The target is the addiction module antidote protein of the HigA family from Gemmatimonadaceae.

Target sequence: MAMHSPPHPGVFLRDEVLVANGLSVSETADLLEVARPTLSKLLNGRADLSAEMALRFEQVFGLRMATLLAMQAAYDEATIRQTRAKLRLKPFRPAAV

Starting design, a 63-residue minibinder: SIAELEKLKKILEERYREVQAELEEEEASENPSEERIAALRQALFELRFKIVWVEVEKEQLSQ

A model of the two together, with the target as the first chain:
Amino acid sequence: MAMHSPPHPGVFLRDEVLVANGLSVSETADLLEVARPTLSKLLNGRADLSAEMALRFEQVFGLRMATLLAMQAAYDEATIRQTRAKLRLKPFRPAAV
Amino acid sequence: SIAELEKLKKILEERYREVQAELEEEEASENPSEERIAALRQALFELRFKIVWVEVEKEQLSQ
């Protein structure tokens, strides 16, 4: 089954890590050793999940970095497919044998 | 379809309960494995993501 609307990874982390553990944004920013505004943008869906941030979530919360980055990749794929749905390029055809 | 997404959600929720039971069993064992506990917790996290994705997809289809 094709699914086209993955959740934003930052919003998912807010709900499943911060809210689930009763952590504030400020407390989490301290734990991750990042600036609060940087974290807030991610958690509100206004910034991408970077590899740097994924590494920090892995170290602090034990979440696999590879899983977190795959969430961002799924979000990016869905976003570009929706925003560029009209893009129609001609497929490359290899020469006949 | 919404009906196909509901079926998928039920499958994911059943798997979630199975993994959760395995985690509870491991945590209660005489010699719990930290590696296994971490793996089970990671599996639960991944299942939650898939369940939430199904929920968002259902909401989009009902718009």

The structures and the outcomes reported here are all computed, not measured, so every effect on binding is a prediction drawn from modelled complexes.

Trial 1 starts from the starting design, which serves as the first current lead, and makes the substitutions E4→L/V52→Y. In the binder's first helix, E4 lies against the target's M1; in its second, V52 fills a space beside the target's P7 and F12. Swapping in E4→L/V52→Y is predicted to leave a far weaker binder of the target, and the starting design remains the current lead. Neither new side chain can be placed with confidence. A likely reason is size: tyrosine is much bulkier than the valine it replaces.

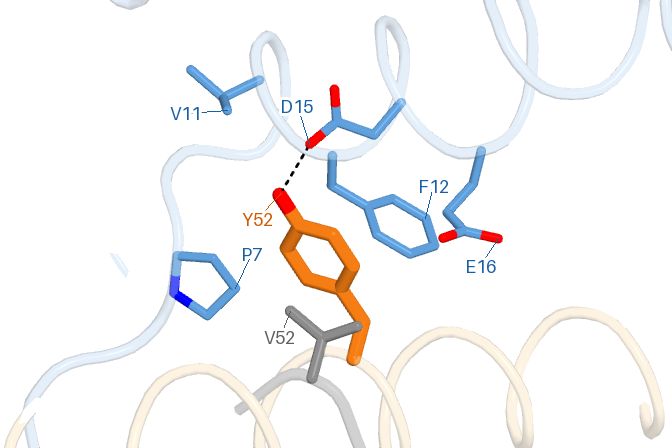
Close-up of V52→Y with the target's P7, V11, F12, D15 and E16; the old side chain is gray, the new one orange and the target's residues blue. These views use one predicted model apiece and draw its polar contacts as dashes; a bond that most other predictions lack is treated as absent in the text.

Trial 2 makes the substitutions E4→S/E57→Q. E4 again starts against the target's M1. E57, near the end of the binder's second helix, lies against the target's M3 and H4 and hydrogen-bonds to the backbone of H4 and S5. With E4→S/E57→Q in place, the target is expected to be engaged far worse than by the current lead, which is retained. The model gives no reliable position for S4 or Q57. Both substitutions remove a negative charge, which may matter here, but the pair does not show which loss counts.

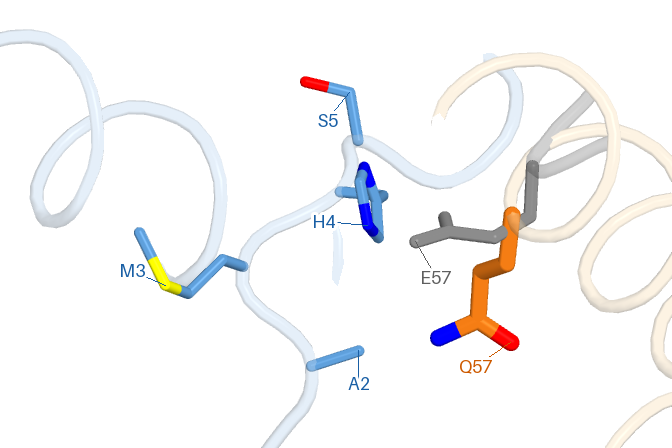
Close-up of E57→Q with the target's A2, M3, H4 and S5.

Trial 3 makes the substitutions F45→Y/V56→I. F45, in the middle of the binder's second helix, is buried among the target's F12, L13, L63, T67, L68 and M71, while V56 touches the target's S5. Should F45→Y/V56→I be made, recognition of the target is predicted to deteriorate plainly, and the current lead stands. Y45 keeps only its contact with the target's L63, and V52 loses F12; I56 gains P7 while keeping S5. The added hydroxyl probably sits poorly in so greasy a pocket.

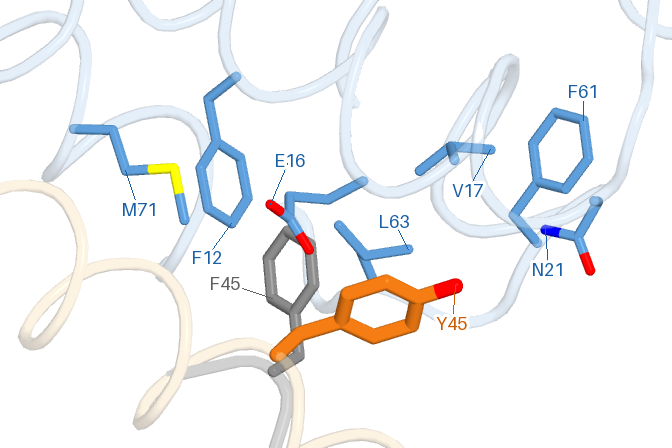
Close-up of F45→Y with the target's F12, E16, V17, N21, F61, L63 and M71.

Trial 4 makes the substitutions L8→S/F45→N. L8, in the first helix, has no steady contact with the target; F45 has the broad hydrophobic contact already described. Swapping in L8→S/F45→N is predicted to make the binder far weaker against the target, so the current lead is unchanged. The modelled pose is uncertain at both positions. Asparagine is smaller and polar, and so presumably a poor substitute for a phenyl ring among hydrophobic residues.

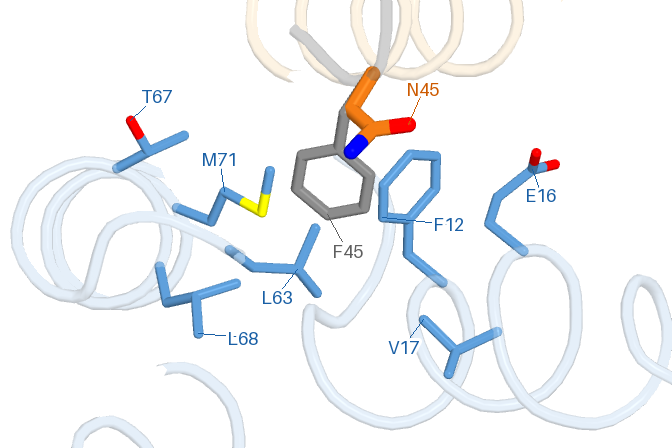
Close-up of F45→N, laid onto the earlier design's pose, with the target's F12, E16, V17, L63, T67, L68 and M71.

Trial 5 makes the substitutions F45→A/E46→K. F45 occupies the same hydrophobic pocket, and its neighbor E46 rests on the target's T67 and hydrogen-bonds to it. With F45→A/E46→K in place, the target is predicted to be engaged far worse than by the current lead, which is kept. No dependable placement emerges for A45 or K46. Alanine is probably too small to fill the space left by the ring, although the reversed charge at position 46 could contribute as well.

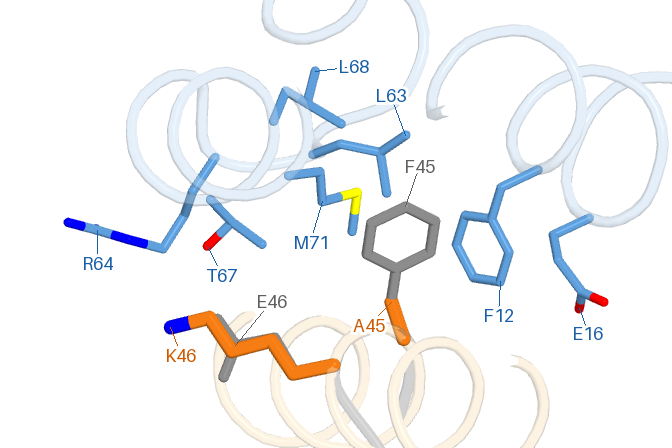
Close-up of F45→A/E46→K, laid onto the earlier design's pose, with the target's F12, E16, L63, R64, T67, L68 and M71.

Trial 6 makes the substitutions A38→Q/F49→Y. A38, early in the second helix, has no steady contact with the target, while F49 lies against the target's P7, F12 and M71. Should A38→Q/F49→Y be made, recognition of the target is predicted to improve plainly, and this double variant becomes the current lead. Y49 keeps all three of its predecessor's contacts, and Q38 just reaches the target's G62. Tyrosine preserves the aromatic ring, which may be why it is tolerated, but the contacts do not show where the gain comes from.

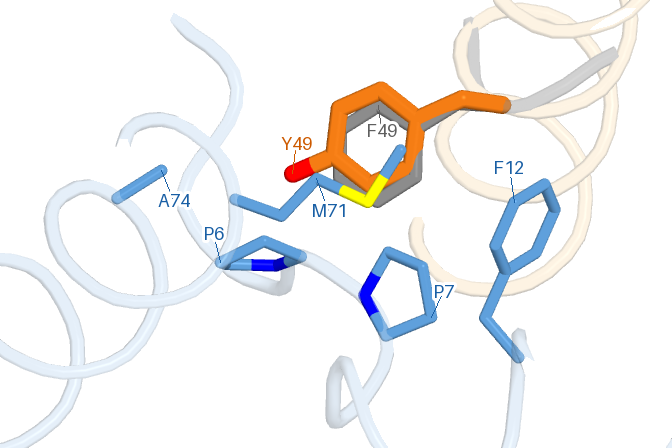
Close-up of F49→Y with the target's P6, P7, F12, M71 and A74.

Trial 7 makes the substitutions V52→W/E57→S on the new lead. V52 touches the target's P7 and F12; E57 lies on M3 and H4 and hydrogen-bonds to the backbone of H4 and S5. Swapping in V52→W/E57→S is predicted to leave a far weaker binder of the target, and the current lead carries forward. Neither replacement settles into a trustworthy position. Tryptophan is probably too large for the space valine occupies, while serine gives up glutamate's charge and reach.

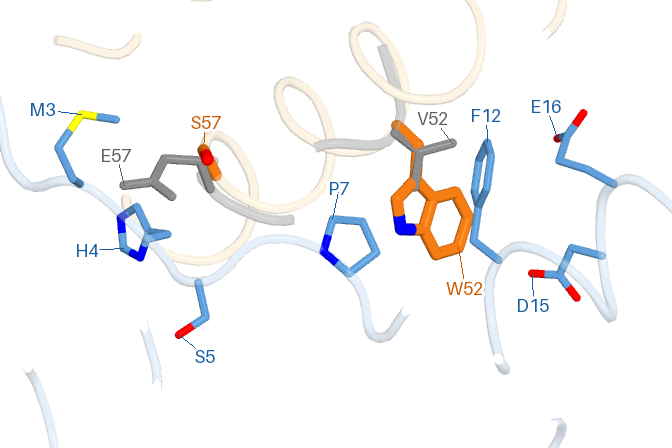
Close-up of V52→W/E57→S with the target's M3, H4, S5, P7, F12, D15 and E16.

Trial 8 makes the substitutions L5→Q/E57→D. L5, in the first helix, covers the target's M1 and M3, and E57 holds the target's H4 and S5 as before. With L5→Q/E57→D in place, the target is expected to be engaged far worse than by the current lead, which is not replaced. D57 retains every listed contact of E57. Q5 instead hydrogen-bonds to the backbone of the target's A2, Q60 gains a hydrogen bond to S5, and V54 loses M3. The exchange of a hydrophobic side chain for a polar one beside two methionines is a plausible cause.

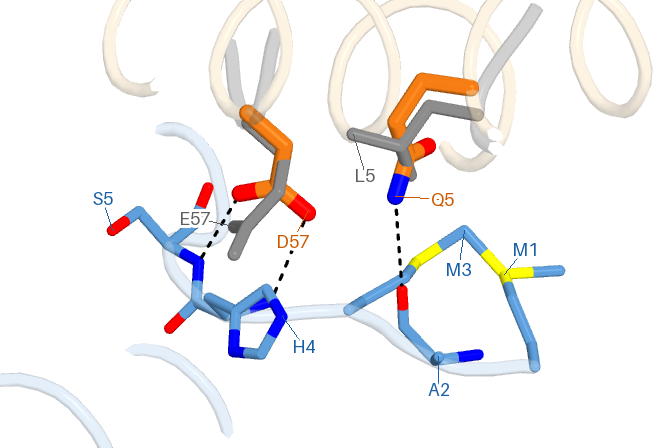
Close-up of E57→D/L5→Q with the target's M1, A2, M3, H4 and S5.

Trial 9 makes the substitutions E4→A/Y49→F. E4 now makes only slight contact with the target's M1, and Y49 lies against P7, F12 and M71. Should E4→A/Y49→F be made, recognition of the target is predicted to deteriorate greatly, and Y49 stays in the current lead. Yet A4 and F49 keep the contacts of the residues they replace, and E57 even adds a hydrogen bond to the target's S5. The contacts therefore do not explain the loss, nor can it be assigned to one of the two substitutions.

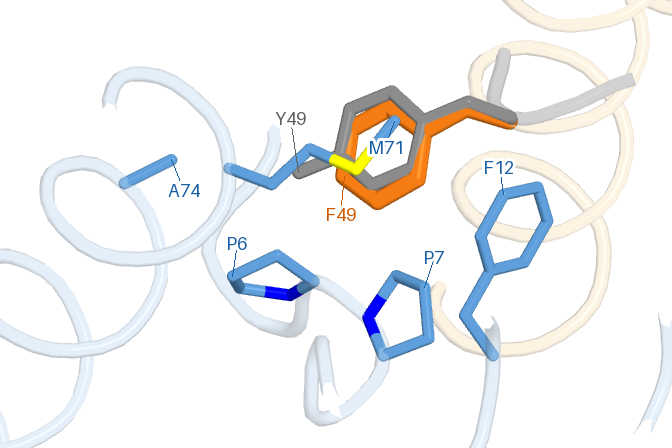
Close-up of Y49→F with the target's P6, P7, F12, M71 and A74.

Trial 10 makes the substitutions V52→A/E57→V. V52 begins on the target's P7 and F12, and E57 on M3 and H4, with its hydrogen bonds to the backbone of H4 and S5. Swapping in V52→A/E57→V is predicted to weaken the binder greatly, leaving the current lead in place. A52 keeps F12 but loses P7, and V57 only grazes H4 and S5. Elsewhere, L5 loses M1 and M3, and E46 loses its salt bridge with the target's R64. Valine cannot replace glutamate's hydrogen bonds, which probably accounts for part of the damage.

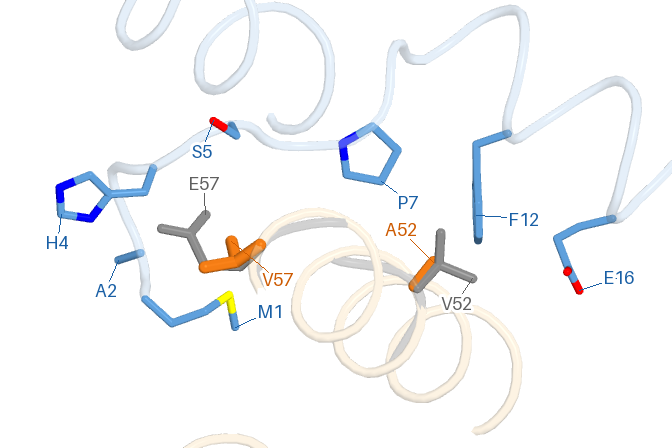
Close-up of E57→V/V52→A with the target's M1, A2, H4, S5, P7, F12 and E16.

Trial 11 makes the substitutions I2→L/E46→A. I2, near the start of the first helix, has no steady contact with the target. E46 forms a salt bridge with the target's R64 and both touches and hydrogen-bonds to T67. With I2→L/E46→A in place, the target is predicted to be engaged far worse than by the current lead, which continues. L2 remains without steady contact, A46 has none either, and F45 loses the target's L13. The loss of the negative charge facing R64 is the likeliest reason.

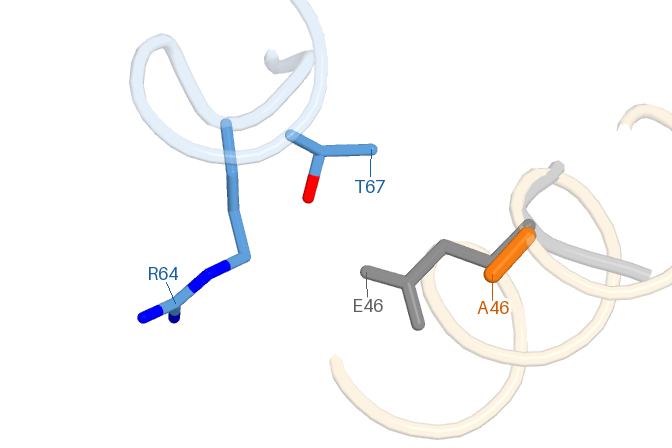
Close-up of E46→A with the target's R64 and T67.

Trial 12 makes the substitutions Q42→M/R48→F. Q42 touches the target's R64, hydrogen-bonds to its backbone and also hydrogen-bonds to T67; R48 forms a salt bridge with the target's E16. Should Q42→M/R48→F be made, recognition of the target is expected to deteriorate greatly, and neither substitution is adopted. Both new side chains lack a confident pose. Phenylalanine has no charge to pair with E16, and methionine is poorly suited to Q42's hydrogen bonds; either loss could be responsible.

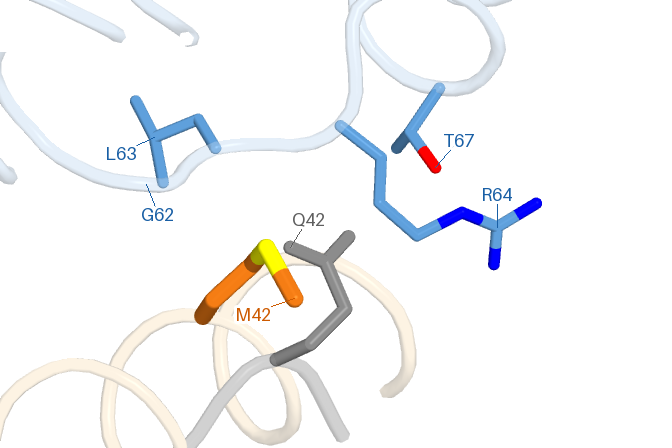
Close-up of Q42→M with the target's G62, L63, R64 and T67.

Trial 13 makes the substitutions E27→Q/V56→L. E27 has no steady contact with the target, and V56 touches the target's S5. Swapping in E27→Q/V56→L is predicted to leave a plainly stronger binder of the target, and the pair joins Q38 and Y49 in the current lead. L56 touches both S5 and P7, while Q27 still has no steady contact. E57 gains a hydrogen bond to the target's H4, though L5 loses M3. Leucine's longer hydrophobic side chain probably helps by reaching the proline.

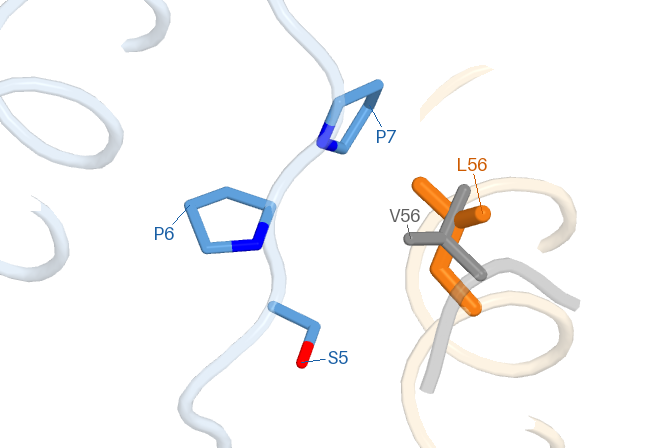
Close-up of V56→L with the target's S5, P6 and P7.

Trial 14 makes the substitutions L5→Y/Q42→S. L5 touches the target's M1, and Q42 has its contacts with R64 and T67. With L5→Y/Q42→S in place, the target is predicted to be engaged about as well as by the current lead, which is kept. Y5 stays on M1 and hydrogen-bonds to the backbone of A2; S42 holds R64 but loses T67. L8 gains M1 and E57 gains S5, while E46 loses its salt bridge with R64, L56 loses S5 and E57 loses its hydrogen bond to H4. Gains and losses may simply offset each other.

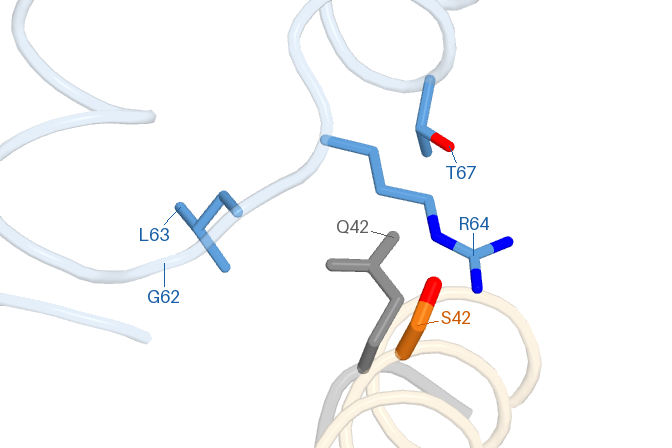
Close-up of Q42→S with the target's G62, L63, R64 and T67.

Trial 15 makes the substitutions E4→I/Q38→W. E4 and Q38 both make slight contacts, E4 with the target's M1 and Q38 with F61 and G62. Should E4→I/Q38→W be made, recognition of the target is predicted to deteriorate plainly, and the current lead holds. I4 makes firmer contact with M1, while W38 touches R64 and hydrogen-bonds to the backbone of G62. However, Q42 exchanges its hydrogen bond to T67 for one to the backbone of G62, and F45 loses L13. The bulk of tryptophan may disturb these neighboring contacts.

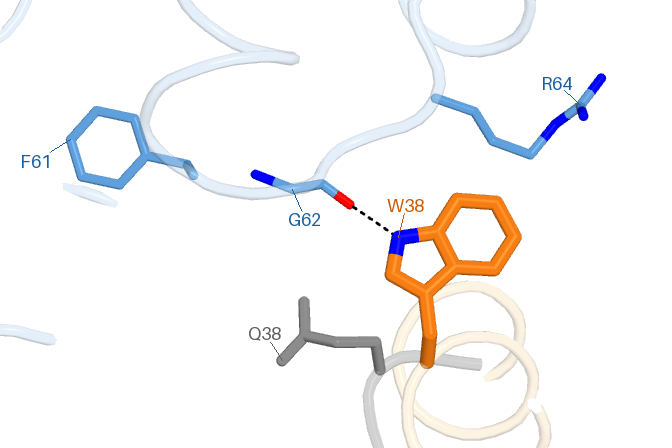
Close-up of Q38→W with the target's F61, G62 and R64.

Trial 16 makes the substitutions E46→K/Y49→W. E46 forms its salt bridge with the target's R64 and contacts T67; Y49 lies on P7, F12 and M71. Swapping in E46→K/Y49→W is predicted to make the binder far weaker, and the current lead is unaltered. W49 keeps its predecessor's contacts and adds the target's P9, but K46 retains only its packing on T67, and F45 loses L13. Placing a positive charge near the positively charged R64 is a likely problem.

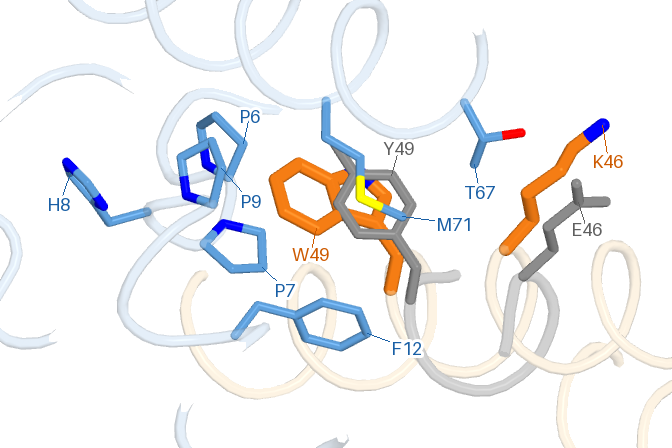
Close-up of Y49→W/E46→K with the target's P6, P7, H8, P9, F12, T67 and M71.

Trial 17 makes the substitutions F45→Y/R48→A. F45 sits in its hydrophobic pocket, and R48 touches the target's F12 and E16 and forms a salt bridge with E16. With F45→Y/R48→A in place, the target is expected to be engaged far worse than by the current lead, which stays ahead. Y45 touches only V17 and L63, and A48 still reaches F12 and E16 but without the salt bridge. E46 also loses its packing on T67, and V52 loses F12. A polar hydroxyl in the pocket and a missing positive charge are both plausible causes.

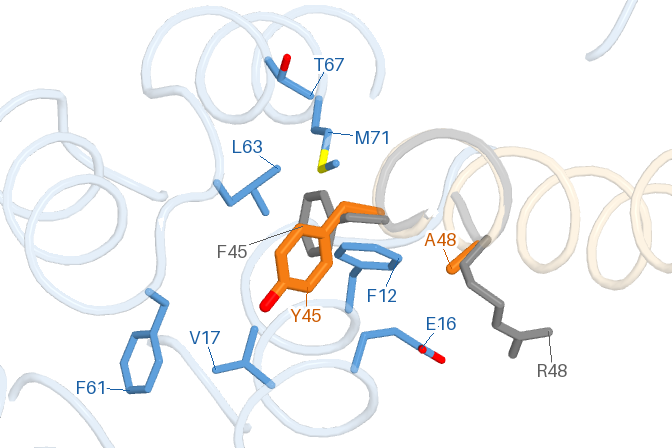
Close-up of F45→Y/R48→A with the target's F12, E16, V17, F61, L63, T67 and M71.

Trial 18 makes the substitutions V54→W/L56→N. V54 makes slight contact with the target's M3, and L56 covers S5 and P7. Should V54→W/L56→N be made, recognition of the target is predicted to deteriorate plainly, and the current lead is retained. W54 gains nothing over valine. N56 hydrogen-bonds to the backbone of S5 but loses P7, while E57 gains packing on S5. Polar asparagine is probably a poor match for the proline that leucine covers.

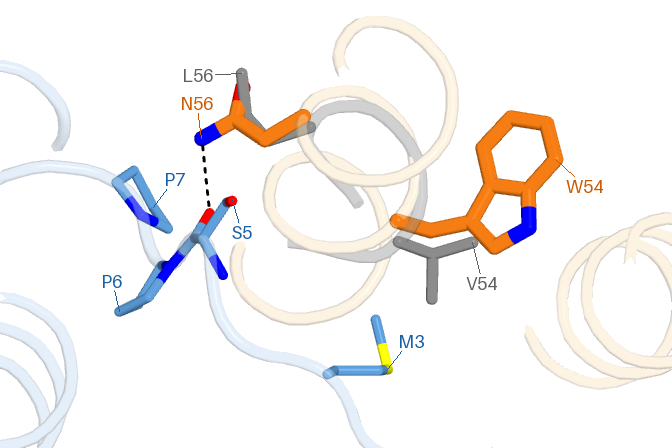
Close-up of L56→N/V54→W with the target's M3, S5, P6 and P7.

The best design overall is therefore the one from trial 13, carrying A38→Q/F49→Y/E27→Q/V56→L, and it is predicted to bind far better than the starting design.

Final design: SIAELEKLKKILEERYREVQAELEEEQASENPSEERIQALRQALFELRYKIVWVELEKEQLSQ

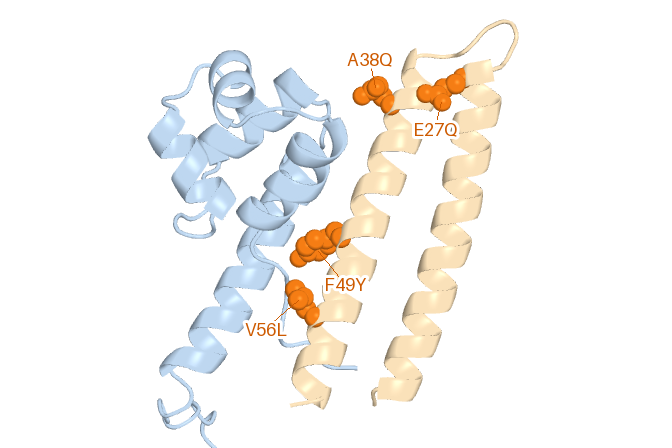
The whole final complex, with the target pale blue, the binder pale orange and the side chains that differ from the start shown as orange spheres.

The predictions favor a binder whose second helix carries most of the interface. Position 45 needs phenylalanine for the pocket formed by the target's F12, L13, L63, T67, L68 and M71; tyrosine, asparagine and alanine all accompany losses. Position 52 favors valine against P7 and F12, since variants with the larger tyrosine and tryptophan or the smaller alanine all fare far worse. Position 49 favors tyrosine, and position 56 favors leucine over the valine, isoleucine and asparagine tried there, though each of these gains arrives with a second substitution.

Charge matters around this core. The predictions favor a negative side chain at position 46, facing the target's R64, and a positive one at 48, facing E16. At position 57 glutamate is the safest choice: glutamine, serine and valine all appear in far weaker variants, and so does aspartate, although it keeps the listed contacts and is paired with L5→Q. Position 42 suits a polar side chain; serine appears tolerable there, whereas methionine appears only in a much weaker pair. At position 5, leucine or tyrosine looks preferable to glutamine, and at position 4 no replacement for glutamate brings a gain. W53, which spans the target's M3, S5, P6, P7 and A74, is never varied, so its importance is inferred from contacts alone.

What to avoid, then, is polarity in the pocket at 45, a change of size at 52, and lost or reversed charge at 46 and 48. Because every trial joins two substitutions, these lessons remain tentative for any single position. Added contacts are also an unreliable guide, as the tryptophans at 38 and 49 show.